Scientist: The target is a flavodoxin from Bacillota, with this sequence: MVNIIYWSGTGNTEQMAHYIEDGVKAAGEECKVIEVSNATVDDVKNVDKVAFGCPAMGAEELEEGYMRPFMDSVNELLSTKKVAIFGSYEWADGQWIRDWQEELEGFGVKLVDEPLAVYDQPKEDDKEDCEALGKLLANA

The starting design is a 66-residue minibinder: QITEEEMRRRLEIFREFLRAEERGLTEEERARYREAMGGIFFDAAMRDPEKMERKLRERLEELRRQ

The two are predicted to dock like this:
Amino acid sequence: MVNIIYWSGTGNTEQMAHYIEDGVKAAGEECKVIEVSNATVDDVKNVDKVAFGCPAMGAEELEEGYMRPFMDSVNELLSTKKVAIFGSYEWADGQWIRDWQEELEGFGVKLVDEPLAVYDQPKEDDKEDCEALGKLLANA
Amino acid sequence: QITEEEMRRRLEIFREFLRAEERGLTEEERARYREAMGGIFFDAAMRDPEKMERKLRERLEELRRQ
């Protein structure tokens, strides 16, 4: 079982989550995609493999209303798990996803792959990258 | 959400960048475009400028239809 937990403003990160789900399922693993406002600590606690998604916000920080508090509630559980992070961006430096990786490393997490960042709407090549991340996480 | 006007400005900056890159970017030009577009976007544009131009154009078209 792989859970994919995300926040999305314009739908781009949500689309990435579904392409990652396709990759997990193609590898023969069960998968749930959960918007973060509907997620609970148990959705992380009860699985060994989890992906988290959040787009670059205006100040290049995690989304403050839902995603930030959710990560704070689960970060201490993640050191024993296989973890991936992803998100979409527009014109951005990439600080949000690098800071996120560093935060997770501070909790003892080694990501299964480099964070996956996609400019704006995912297109054909981006879909392939998302599916590949899903397969990698499922087989981790 | 980005406005149509802002998207047009970004596409114009990107096309200027493509013309400069065709001539060969100086280190000063490279730093200026990287600051203007943001590092993660700039790095993506250097790898595949046609893909990034297409994404900018398609976004502008979508905004114009709204």

How does it sit on the target?

Colleague: The binder has four helices, and it has no reliably predicted position on the target. All structures and binding effects here are computed, and none has been checked by experiment.

Scientist: Taking that design as the template, should I expect F41Y, K55Y and R59Q together to boost binding?

Colleague: No, expect a decline. Binder Phe41 in helix 3 gains a hydroxyl, while Lys55 and Arg59 in helix 4 lose their positive charges. Neither design docks convincingly, so contacts cannot explain the result.

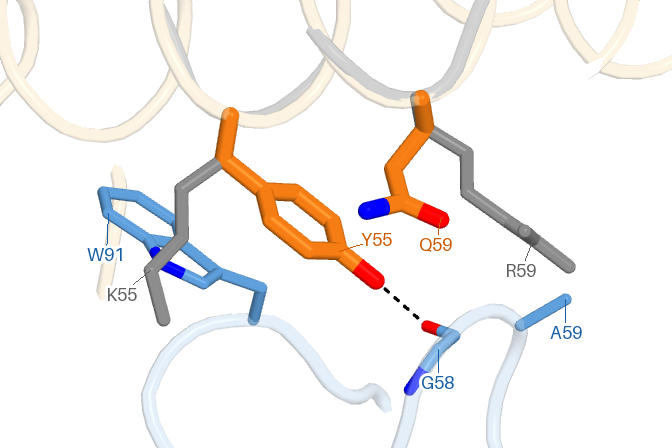
K55Y and R59Q near target Gly58, Ala59 and Trp91, with the old binder laid onto the new pose, old side chains gray, new ones orange and target residues blue. These views use one predicted model apiece and draw its polar contacts as dashes; only those that persist from model to model count as bonds in the text.

Scientist: Any predicted binding penalty from E21L, I40A and A44S?

Colleague: None is predicted, and no bonus either. Binder helix 1 trades an acid for leucine, while helix 3 loses bulk at 40 and gains a hydroxyl at 44. Placement remains uncertain, so this says little about what those positions need. The template stays.

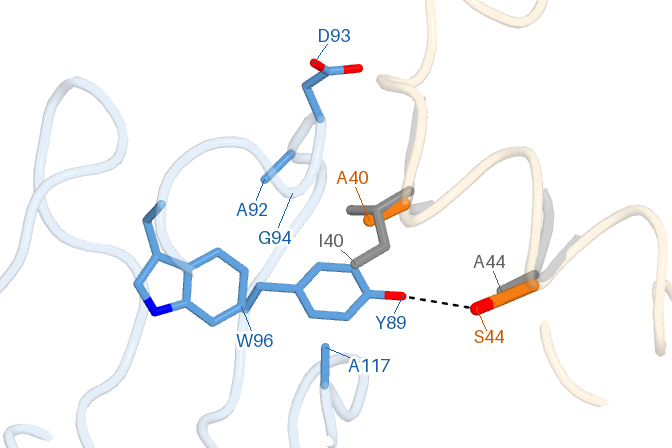
I40A and A44S with target Tyr89, Ala92, Asp93, Gly94 and Trp96.

Scientist: What would you expect if F41S were applied to the binder?

Colleague: Weaker binding is predicted. A small polar side chain takes the place of the aromatic ring in helix 3. That may remove useful hydrophobic surface, but there is no dependable pose to confirm it.

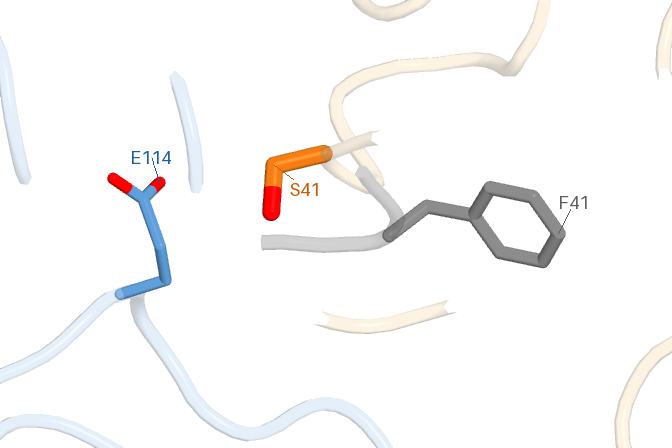
F41S near target Glu114, with the old binder laid onto the new pose.

Scientist: Is the M37Q candidate expected to bind less well than the template?

Colleague: Yes, weaker binding is expected. Glutamine is about as long as binder Met37 in helix 2, but its polar amide is costlier to bury. That is only a possible reason, since both designs lack a settled position.

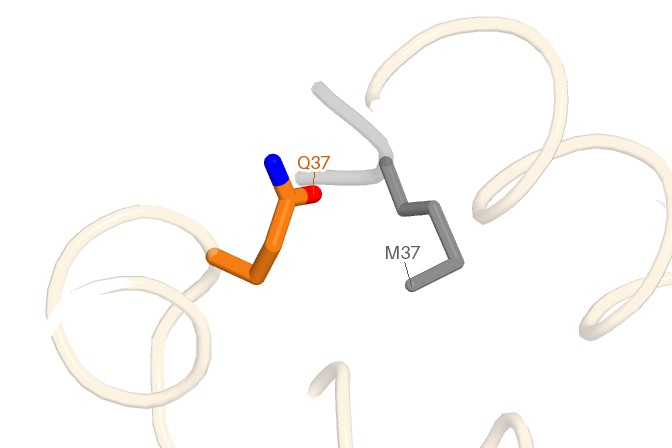
M37Q, with the old binder laid onto the new pose and no target residue close enough to draw.

Scientist: Does combining M37Q, F41Y and E62L leave predicted affinity intact?

Colleague: No, predicted affinity drops. Binder positions 37 and 41 become more polar, and helix 4 loses an acid at 62. M37Q is also unfavorable alone, but with docking still unresolved I cannot apportion the loss.

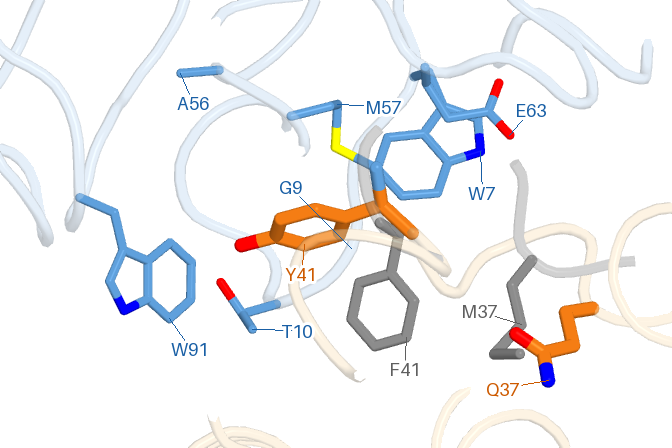
F41Y and M37Q near target Trp7, Thr10, Met57 and Trp91, with the old binder laid onto the new pose.

Scientist: Should I expect E58L to boost binding?

Colleague: Yes, a boost is predicted, and this candidate becomes the template. The binder now takes a defined position, although Leu58 in helix 4 makes no lasting contact with the target. Leucine may stabilize the helix, or losing a negative charge here may help against an acidic target. The contacts do not settle it.

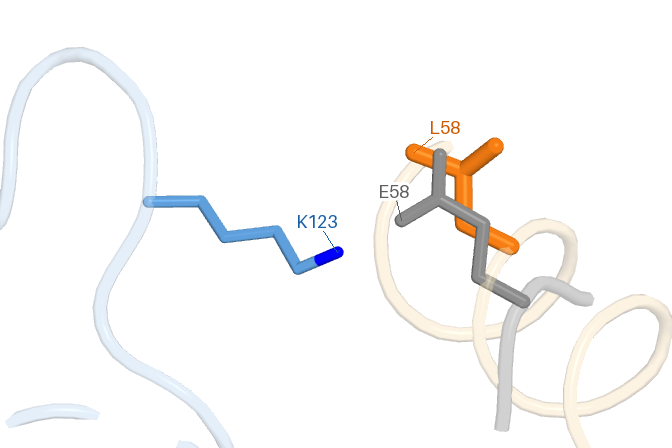
E58L beside target Lys123.

Scientist: Any predicted binding penalty from A44R?

Colleague: Yes, a large one is predicted. Binder Ala44 in helix 3 just grazes target Tyr89, and with arginine there the defined pose is lost. I infer that there is too little room beside that ring for a long, charged side chain.

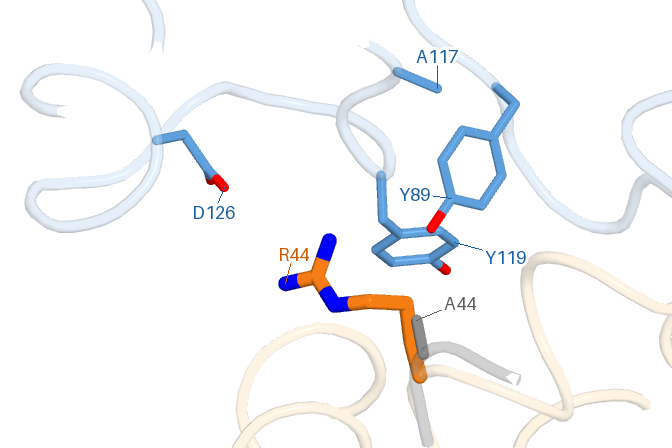
A44R with target Tyr89, Ala117, Tyr119 and Asp126.

Scientist: What would you expect from I13F, M37F and R59A together?

Colleague: The prediction is weaker binding. In the template, binder Ile13 in helix 1 and Met37 both rest against target Trp91, while binder Arg59 forms a salt bridge with target Asp120. The candidate cannot be placed reliably. Two rigid rings might crowd the tryptophan, and alanine cannot make the bridge, but none of these replacements is isolated.

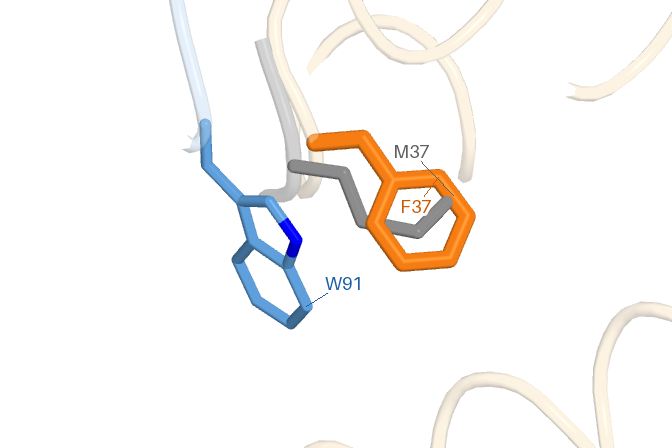
M37F beside target Trp91.

Scientist: Is a candidate with A36L, M37F and I40D expected to bind less well than the template?

Colleague: Yes, weaker binding is expected, again without a trustworthy pose. Binder Ala36 in helix 2 only brushes target Trp91, and binder Met37 lies against it. Binder Ile40 nestles among target Tyr89, Ala92, Asp93, Gly94 and Trp96, with backbone hydrogen bonds to Ala92 and Asp93. Aspartate would put a negative charge among aromatic rings and next to another acid. That is a plausible cause, though the bulkier residues at 36 and 37 could contribute.

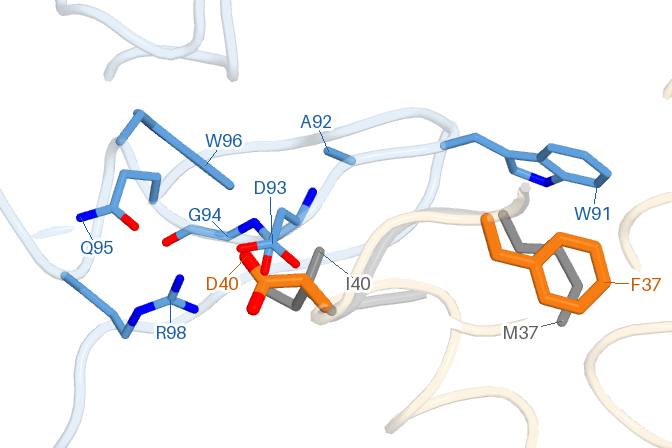
I40D and M37F with target Trp91, Ala92, Asp93, Gly94 and Trp96, the candidate laid onto the earlier design's pose.

Scientist: Does A36E leave predicted affinity intact?

Colleague: Predicted affinity actually increases, by a large margin, so Glu36 joins Leu58 in the template. Like alanine, the glutamate makes only glancing contact with target Trp91, so the contacts do not explain the gain. It might steady the binder's own structure, perhaps through the arginines nearby in helix 2.

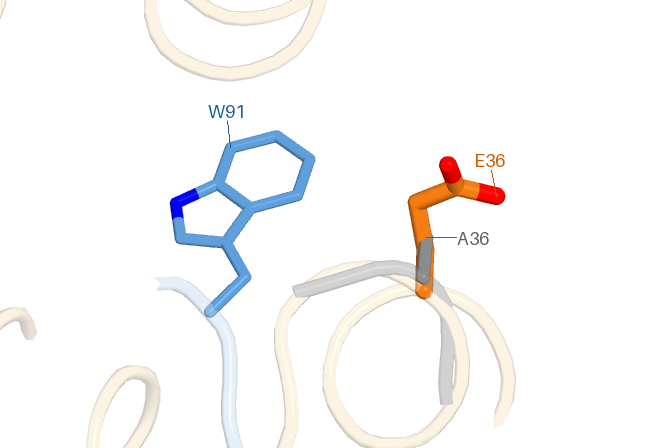
A36E beside target Trp91.

Scientist: Should I expect E36R to boost binding?

Colleague: No, expect a decline. Arginine skims target Trp91 just as glutamate does. Both are long and polar, so the difference may lie in charge, even though the target is acidic overall. The template keeps Glu36.

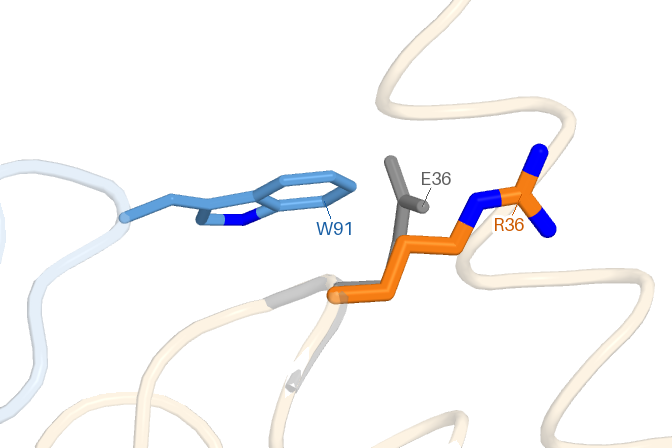
E36R beside target Trp91.

Scientist: Any predicted binding penalty from R15E, I40L and R59Q?

Colleague: None; the prediction is a bonus, and all three enter the template. Position 15 in helix 1 has no persistent target contact before or after. Binder Leu40 keeps the packing against target Tyr89, Asp93, Gly94 and Trp96 and the backbone bonds to Ala92 and Asp93, though it no longer packs against Ala92. Binder Arg59 forms salt bridges with target Glu90 and Asp120, whereas Gln59 hydrogen-bonds to Glu90 and Tyr119 and lies against Asp120.

Elsewhere, binder Leu58 now meets target Lys123, while hydrogen bonds from binder Gly39 to target Ala92 and from binder Glu62 to target Gln121 disappear. A neutral amide seems able to serve beside those acids, but the gain belongs to the combination.

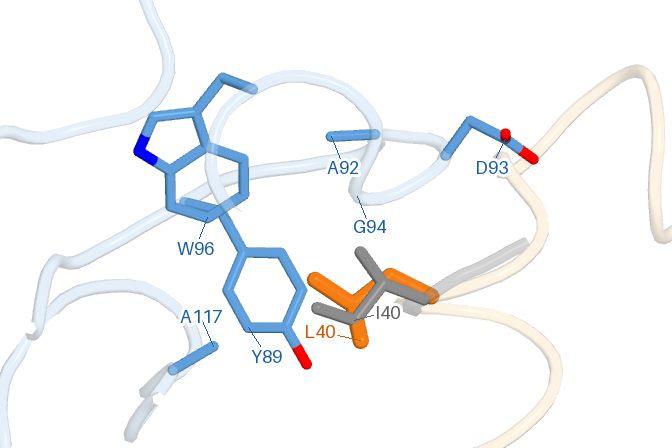
I40L with target Tyr89, Ala92, Asp93, Gly94 and Trp96.

Scientist: What would you expect if R10S were applied?

Colleague: Much weaker binding is predicted. Binder Arg10 in helix 1 lies against target Trp91, and with serine the binder no longer docks dependably. Arginine offers an indole ring both a long hydrocarbon stem and a flat cationic tip. Serine is probably too short to replace that contact.

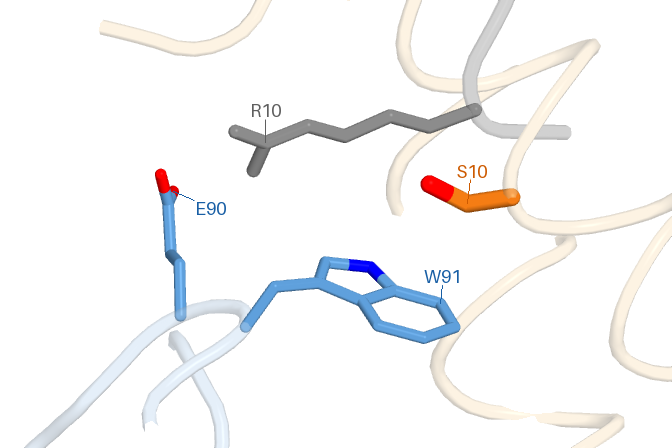
R10S with target Glu90 and Trp91.

Scientist: Is the L40A candidate expected to bind less well than the template?

Colleague: Yes, far weaker binding is expected. Alanine keeps the backbone bonds to target Ala92 and Asp93 and still touches Tyr89, but loses the packing against Asp93, Gly94 and Trp96. Binder Met37 and Phe41 also lose their backbone bonds to Ala92, and Phe41 parts from Tyr89. The larger side chain appears to seat this whole stretch against the target loop. Alanine here passes unnoticed in the earlier combination with E21L and A44S, perhaps because that template has no settled interface to lose.

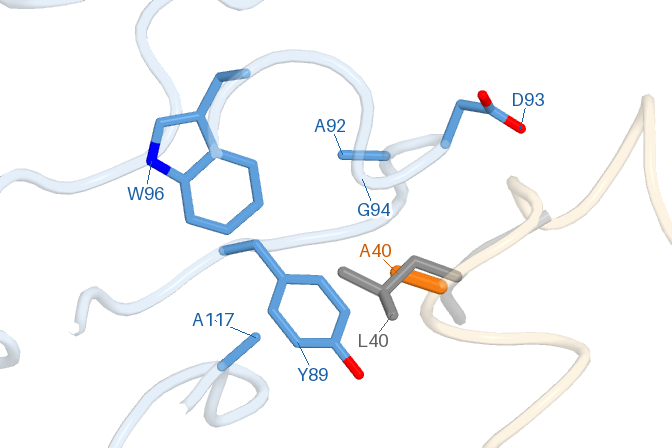
L40A with target Tyr89, Ala92, Asp93, Gly94 and Trp96.

Scientist: Do E36W, M37W and F41Y leave predicted affinity intact?

Colleague: No, predicted affinity drops. Binder Trp36 packs against target Trp91 more fully than glutamate does, and binder Trp37 keeps methionine's contacts. Binder Tyr41, like phenylalanine, touches target Tyr89, Trp91 and Tyr119 and makes a backbone bond to Ala92.

Elsewhere, binder Arg10 gains a salt bridge with target Glu90, binder Lys55 meets target Lys123, and binder Glu62 hydrogen-bonds to target Gln121. Binder Leu58 loses touch with Lys123, and binder Gln59 loses its bond to Glu90. These shifts do not clearly explain the decline. Giving up Glu36 may matter, but all we can say is that the added aromatic bulk does not pay in this combination.

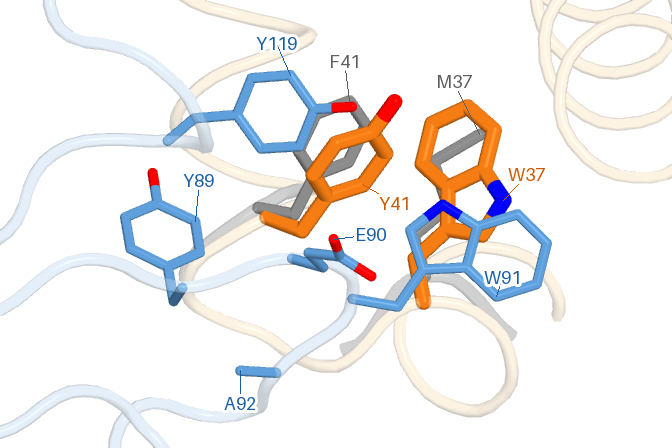
F41Y and M37W with target Tyr89, Glu90, Trp91, Ala92 and Tyr119.

Scientist: Should I expect E62D to boost binding?

Colleague: No, expect about the same. Binder Glu62 in helix 4 scarcely reaches target Gln121, whereas the shorter aspartate hydrogen-bonds to it. Meanwhile binder Leu58 loses contact with target Lys123. The two effects may cancel, or both may be minor. The template keeps glutamate.

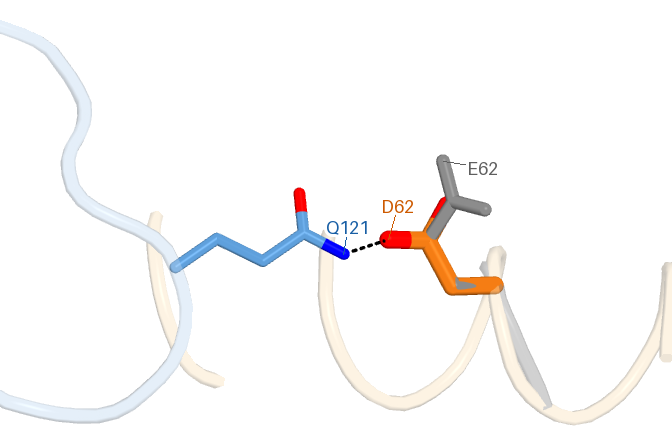
E62D beside target Gln121.

Scientist: Any predicted binding penalty from G39H?

Colleague: Yes, a penalty is predicted. Binder Gly39 in helix 3 makes a backbone hydrogen bond to target Asp93. Histidine keeps it and adds packing against the same residue, so no lost contact accounts for the result. Glycine may allow a backbone shape or a close approach that suits this loop.

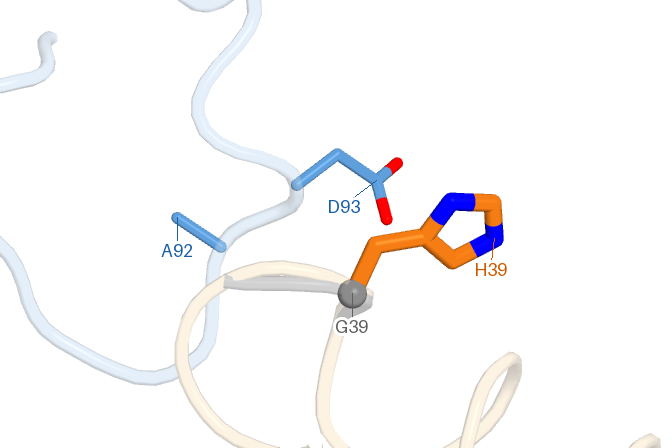
G39H with target Ala92 and Asp93.

Scientist: Which design comes out best overall?

Colleague: The one carrying R15E, A36E, I40L, E58L and R59Q. It has a confidently modelled interface and is predicted to bind far better than the start. Its sequence is: QITEEEMRRRLEIFEEFLRAEERGLTEEERARYREEMGGLFFDAAMRDPEKMERKLRLQLEELRRQ

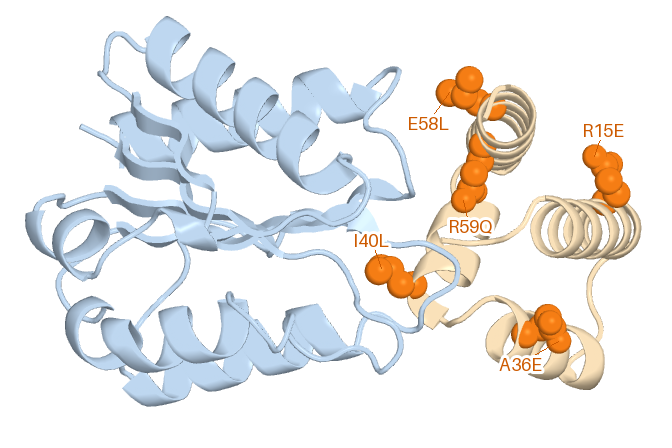
The final complex, with the target pale blue, the binder pale orange and side chains that differ from the start as orange spheres.

Scientist: So what does this target want from a binder?

Colleague: The predictions favor covering two neighboring patches. The first runs from target Tyr89 to Trp96. Binder Arg10, Ile13, Met37 and Phe41 gather around target Trp91, offering long or hydrophobic side chains. Position 40 needs a substantial aliphatic residue, leucine or isoleucine, to reach target Tyr89 and Trp96. The binder backbone at 37 and 39 to 41 hydrogen-bonds to target Ala92 and Asp93, with glycine preferred to histidine at 39.

The second patch meets binder helix 4. Met52, Lys55 and Leu56 lie against target Tyr119, and Leu58 against target Lys123. Positive charges meet the acids: binder Lys51 pairs with target Asp125 and Asp126, Arg54 with Glu124, and Lys55 with Asp126. Lys55 also bonds to the backbone of target Tyr119 and Gln121, and binder Gln59 to target Glu90 and Tyr119. Most of these helix 4 roles rest on modelled contacts rather than isolated replacements.

The predictions also favor glutamate at 36 and leucine at 58, for reasons the contacts leave open. They disfavor shrinking binder Arg10 or Leu40, putting arginine at 36 or 44, and making 37 or 41 polar, though that last evidence comes mostly from uncertain poses. Extra aromatic rings around target Trp91 bring no predicted benefit in the combinations tried.